Student: This site on a HipA-like protein is mostly loops, with oily rings lying beside acidic side chains and exposed backbone. How does a nanobody cover the greasy parts while satisfying the polar ones?

The target is: MTMLKRFKKYIKSQVKANDLPCTYEQINHNPKFQLKYHDNSIGCLNFSDDVWSFIYADWFKDQNDLQPLFEFPSKEKFYKSAELWPFFESRIPSIMQPKVQEYLESHPSGRNNEVKLLELFGVTSVNNPYKLIINL

The starting nanobody is: EVQLVESGGGLVQTGGSLRLSCTASGSISIFDTMGWYRQVPGTQYELVAGITSSGRITYEDSVKGRFTISRDNAKNTLYLQMNSLKPEDTGMYYCAGRIAFSPYNSWGQGTQVTVSS

Modelled complex:
Amino acid sequence: MTMLKRFKKYIKSQVKANDLPCTYEQINHNPKFQLKYHDNSIGCLNFSDDVWSFIYADWFKDQNDLQPLFEFPSKEKFYKSAELWPFFESRIPSIMQPKVQEYLESHPSGRNNEVKLLELFGVTSVNNPYKLIINL
Amino acid sequence: EVQLVESGGGLVQTGGSLRLSCTASGSISIFDTMGWYRQVPGTQYELVAGITSSGRITYEDSVKGRFTISRDNAKNTLYLQMNSLKPEDTGMYYCAGRIAFSPYNSWGQGTQVTVSS
């Protein structure tokens, strides 16, 4: 591997750290999920210490012609809730669906893991065009 | 385009009750969620209560136990029953609906609620 190739890889890793889609005074680390519309980050969803949090992406805050999401009417607010908002919860399919049952046969503890179910099954919604992508 | 019209606002004493109504000009089935927002001038909008097409209800913490959202699909009407009103509940109340498969919301023009001490 040439020195130039190692340098390009290092620069790419630094750009990824600096390109976090959501910034907030108390949050500067990778959120669990990104909400996306096509290639644009709309917002970030996280679960930590039994609290869900949502904040709009910096790009979305600058879009004066885009209406905020129904549950999150203020683009500048840091949202917290003990319960997952319906916009996200509705993406989790019924446990009676075959795809979910197939997963739960090998991961029985997953029945009570809303974060994991959202990760595995919540990418798309029948109610809106937004995709929810895990941030690794 | 479905239009939303609010009614039922007014002046009420602390501890009193009001019932807001929101009548749609067409079927409310086009909305995957409906709800009530409020705003005190110079502040941000907050979602006071929401109800999804499947019937899932959410409330802002400050109104839980005092406010009740409901809808009547046959009358294309959304309701907000507001009990035990406080001066902090004063504001302009808006009915809104999110159109399914769209980032677009429909909004009413609002109705004023004023709670005197």

Tutor: We can take it change by change, numbering sequentially along each chain rather than by an antibody scheme. Every structure and outcome here is a computed prediction, unconfirmed by experiment.

Student: What about D32A/N105R? D32 in CDR1 rests on target N127, and the backbone of N105 in CDR3 hydrogen-bonds to target Q67.

Tutor: Predicted binding is much weaker, with no reliable pose. Arginine may crowd the Q67 loop, but either change could be responsible.

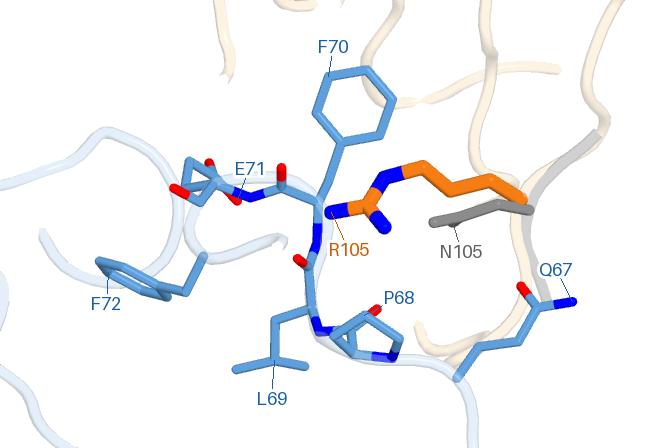
N105R overlaid on the earlier pose near target Q67 to F72, with the old side chain gray, the new one orange and target residues blue. Throughout, dashed lines are the polar contacts of just the one model drawn; the text counts only contacts that most of the models share.

Student: And A100D? That CDR3 alanine only grazes target N127.

Tutor: Again predicted binding is far weaker, and the placement is uncertain. So light a contact explains little, though a charge may be costly here.

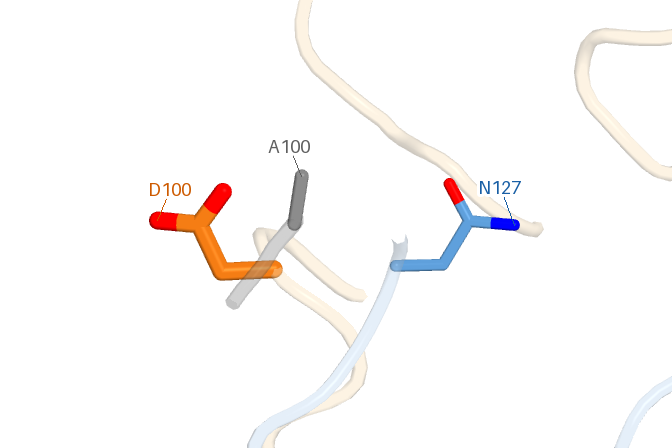
A100D overlaid on the earlier pose beside target N127.

Student: T33 in CDR1 lies against target F70. What does T33I do?

Tutor: It strengthens predicted binding and becomes the running best. Isoleucine keeps the contact and the branched shape, while replacing the hydroxyl with hydrocarbon that probably suits the ring better.

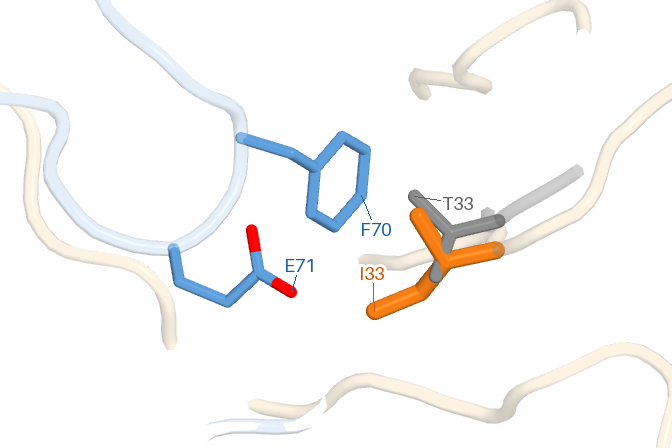
T33I with target F70 and E71.

Student: Now with I33, what about A96G/N105S in CDR3? A96 brushes target F70, and N105 has its backbone bond to target Q67.

Tutor: This mutant has much weaker predicted binding and no dependable pose. Both side chains shrink, and glycine may loosen the loop, but their effects can't be separated.

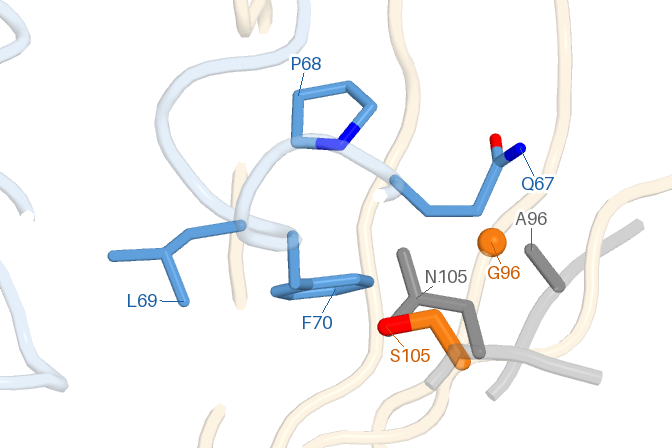
A96G/N105S near target Q67 to F70.

Student: Suppose that same asparagine is lengthened, N105Q?

Tutor: Predicted binding is essentially unchanged, so N105 stays. Glutamine hydrogen-bonds to the backbone of target P68 and touches F70, while the nanobody's Y104 loses target Q67. The gains and losses may cancel.

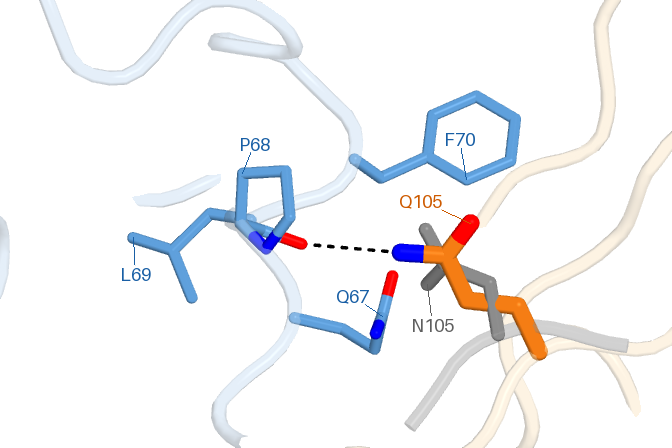
N105Q beside target Q67 to F70.

Student: How about D32N/R98Y? D32 touches target N127, while R98 in CDR3 lies on target F70 and forms a salt bridge with E71.

Tutor: The pair leaves predicted binding far weaker, without a trustworthy pose. Tyrosine cannot replace the salt bridge, which may matter, although position 32 loses its charge too.

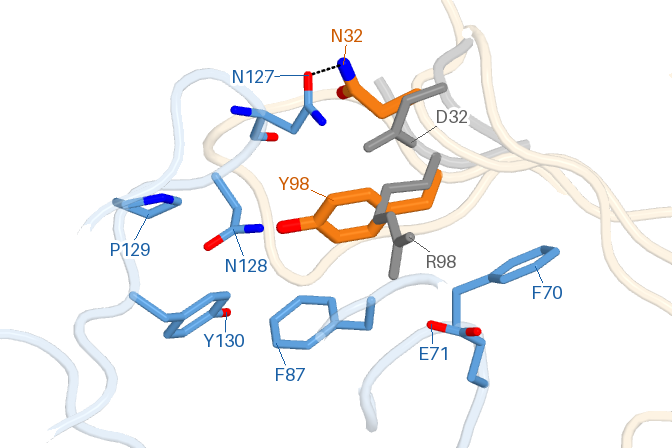
D32N/R98Y with target F70, E71, F87 and N127 to Y130.

Student: G97 in CDR3 makes only glancing contact with target F70. What happens with G97P?

Tutor: Much weaker predicted binding, and no clear placement. Proline restricts the backbone and removes an amide hydrogen, so it may distort the base of CDR3.

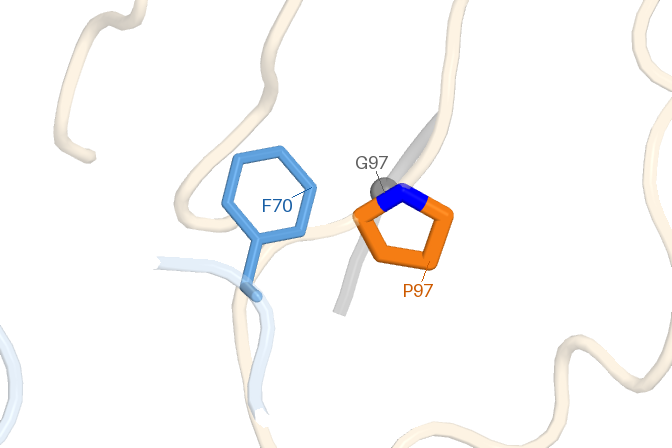
G97P overlaid on the earlier pose near target F70.

Student: And D32Q/G35T in CDR1? D32 meets target N127, and G35 just reaches target F70.

Tutor: Predicted binding is far weaker here too, with the pose unresolved. Threonine might take space that F70 needs, or the lost charge might count.

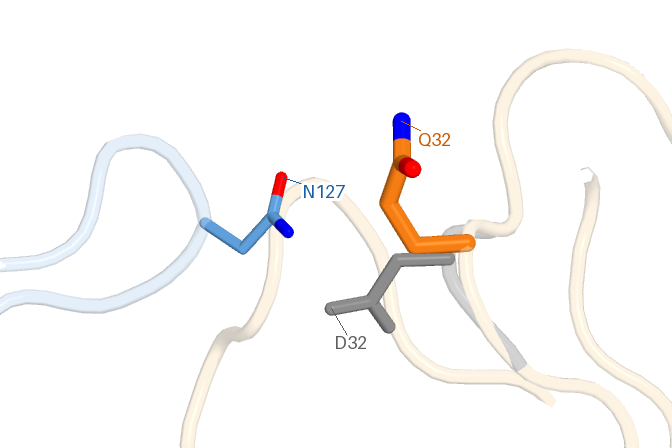
D32Q overlaid on the earlier pose beside target N127.

Student: I33 sits on target F70. How does its isomer fare, I33L?

Tutor: Predicted binding comes out much weaker. Leucine still touches F70, and the nanobody's L47 and T58 pick up target E71 and P86, respectively. However, R98 loses its salt bridge to target E71. Moving the branch point may disturb the neighbouring packing.

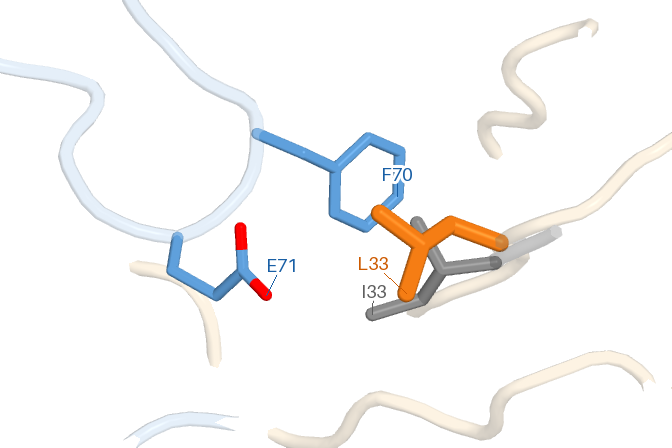
I33L with target F70 and E71.

Student: What about a ring against target F70 instead, I33F?

Tutor: That also gives far weaker predicted binding, and no credible pose. Threonine and isoleucine both branch next to the backbone, so this spot seems to favor that compact shape over greasiness alone.

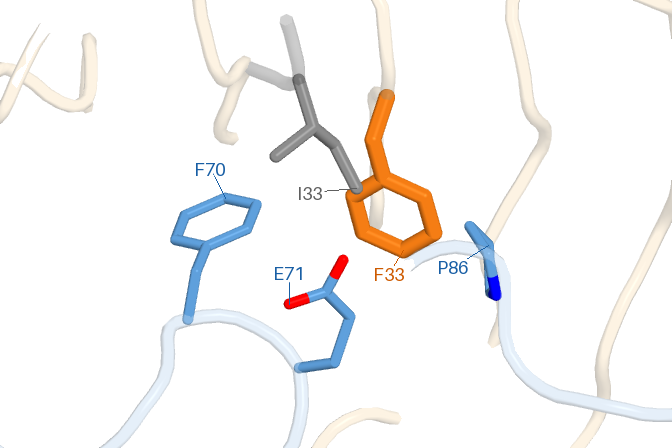
I33F with target F70, E71 and P86.

Student: Take R56S/R98N. R56 in CDR2 pairs with target E83 and E89, hydrogen-bonds to the L84 backbone and rests on P86. R98 contacts target F70 and E71.

Tutor: With both arginines gone, predicted binding is much weaker and the placement unreliable. Short, neutral side chains presumably can't serve these glutamates, though each position's share is unknown.

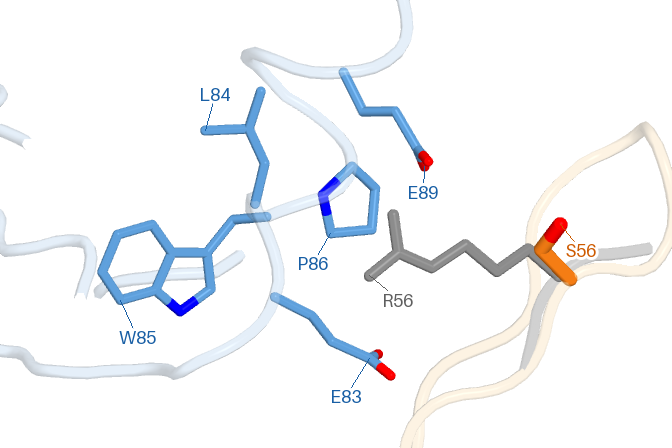
R56S overlaid on the earlier pose near target E83 to P86 and E89.

Student: What of T52Y/Y104K? T52 in CDR2 touches target P86, and Y104 in CDR3 touches target Q67.

Tutor: Predicted binding is stronger, making this the running best. Y52 lies against target P86 and E71 and hydrogen-bonds to the latter, while K104 keeps Q67. The nanobody's I33 gains target E71, and L47 gains E71 and P73. Tyrosine's ring and hydroxyl plausibly suit this mixed patch, but lysine may contribute too.

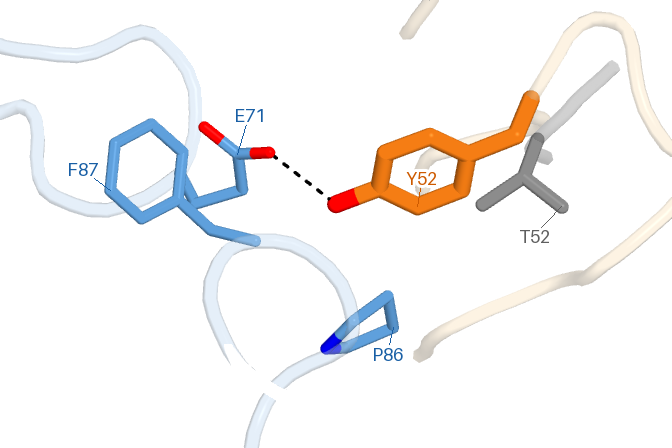
T52Y with target E71, P86 and F87.

Student: On that background, F101E? This CDR3 ring covers target V126 through P129, and its backbone hydrogen-bonds to that of N127.

Tutor: Weaker predicted binding follows. Glutamate only skims N127. T58 gains target P86, but I33 loses target E71 and L47 loses P73. A flexible, charged side chain probably covers that loop less well than a broad ring.

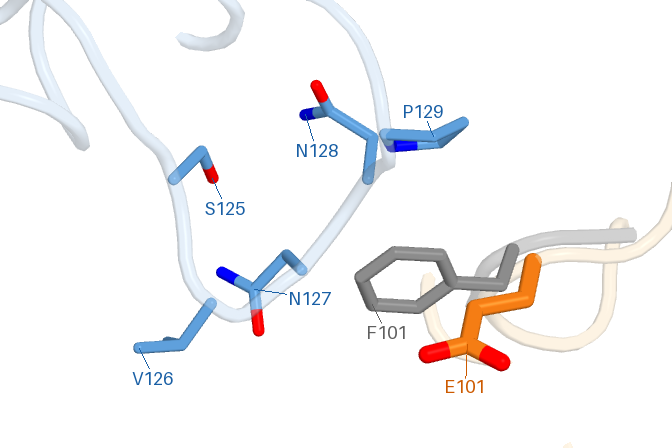
F101E beside target S125 to P129.

Student: And D32E/P103V? D32 rests on target N127, and P103 in CDR3 hardly reaches target Q67.

Tutor: This mutant shows stronger predicted binding and takes over as the running best. E32 keeps N127, and V103 nestles against the target's Y37 and Y130. R98 gains target L69, while A100 loses N127. Valine may be filling an aromatic patch, though neither change appears alone.

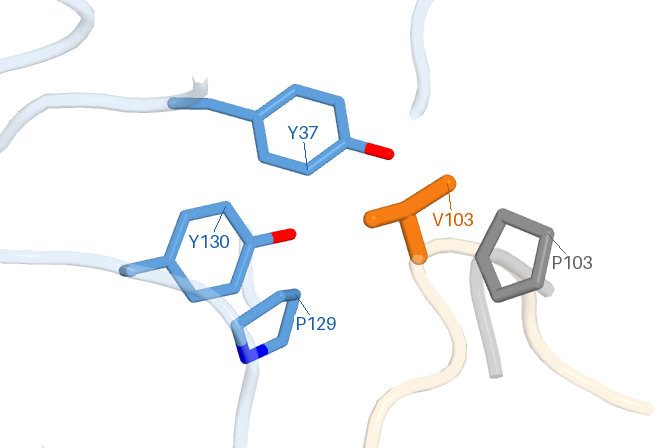
P103V with target Y37, P129 and Y130.

Student: From there, R56S/R98W? R56 now touches target P86 and pairs with E89. R98 lies on target L69 and F70 and hydrogen-bonds to the P68 backbone.

Tutor: Predicted binding becomes far weaker. S56 holds no steady contact, and W98 keeps the packing without the hydrogen bond. Y45 and V103 gain target S74 and P129, respectively, but I33 and Y52 lose packing on target E71, and A96 loses F70. Packing seemingly can't replace the arginines' polar contacts.

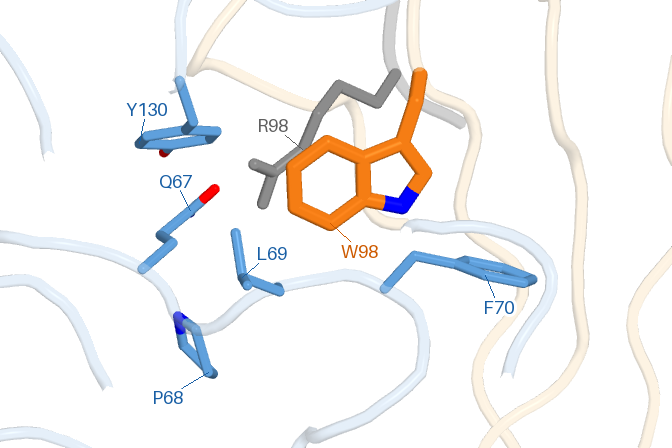
R98W with target Q67 to F70 and Y130.

Student: So which design is best overall?

Tutor: The one carrying D32E/T33I/T52Y/P103V/Y104K, with a confidently modelled interface and much stronger predicted binding than the start.

Its sequence is: EVQLVESGGGLVQTGGSLRLSCTASGSISIFEIMGWYRQVPGTQYELVAGIYSSGRITYEDSVKGRFTISRDNAKNTLYLQMNSLKPEDTGMYYCAGRIAFSVKNSWGQGTQVTVSS

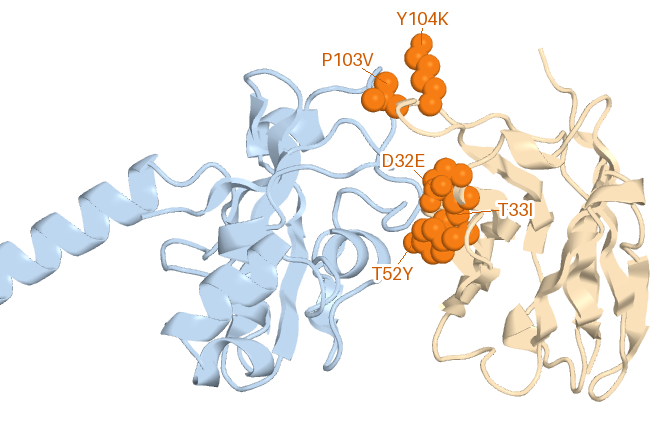
The final complex, with the target pale blue, the nanobody pale orange and side chains that differ from the start as orange spheres.

Student: What does this target want from a binder?

Tutor: The predictions favor a close fit around target F70. The nanobody supplies I33, A96 and R98, along with framework L47 and its own Y37, which also hydrogen-bonds to the F70 backbone. Position 33 does best with a compact, branched hydrocarbon, and F101 provides a ring for the target's V126 to P129 loop.

They also favor Y52 at target E71 and P86, V103 at the target's tyrosines, an acid at 32 and lysine at 104, although each of these comes as part of a pair. Position 105 accepts either amide. Keep R56 for target E89 and R98 for the P68 backbone, bearing in mind that neither is changed alone. The predictions argue against leucine or phenylalanine at 33, proline at 97, acids at 100 or 101, and removing both arginines.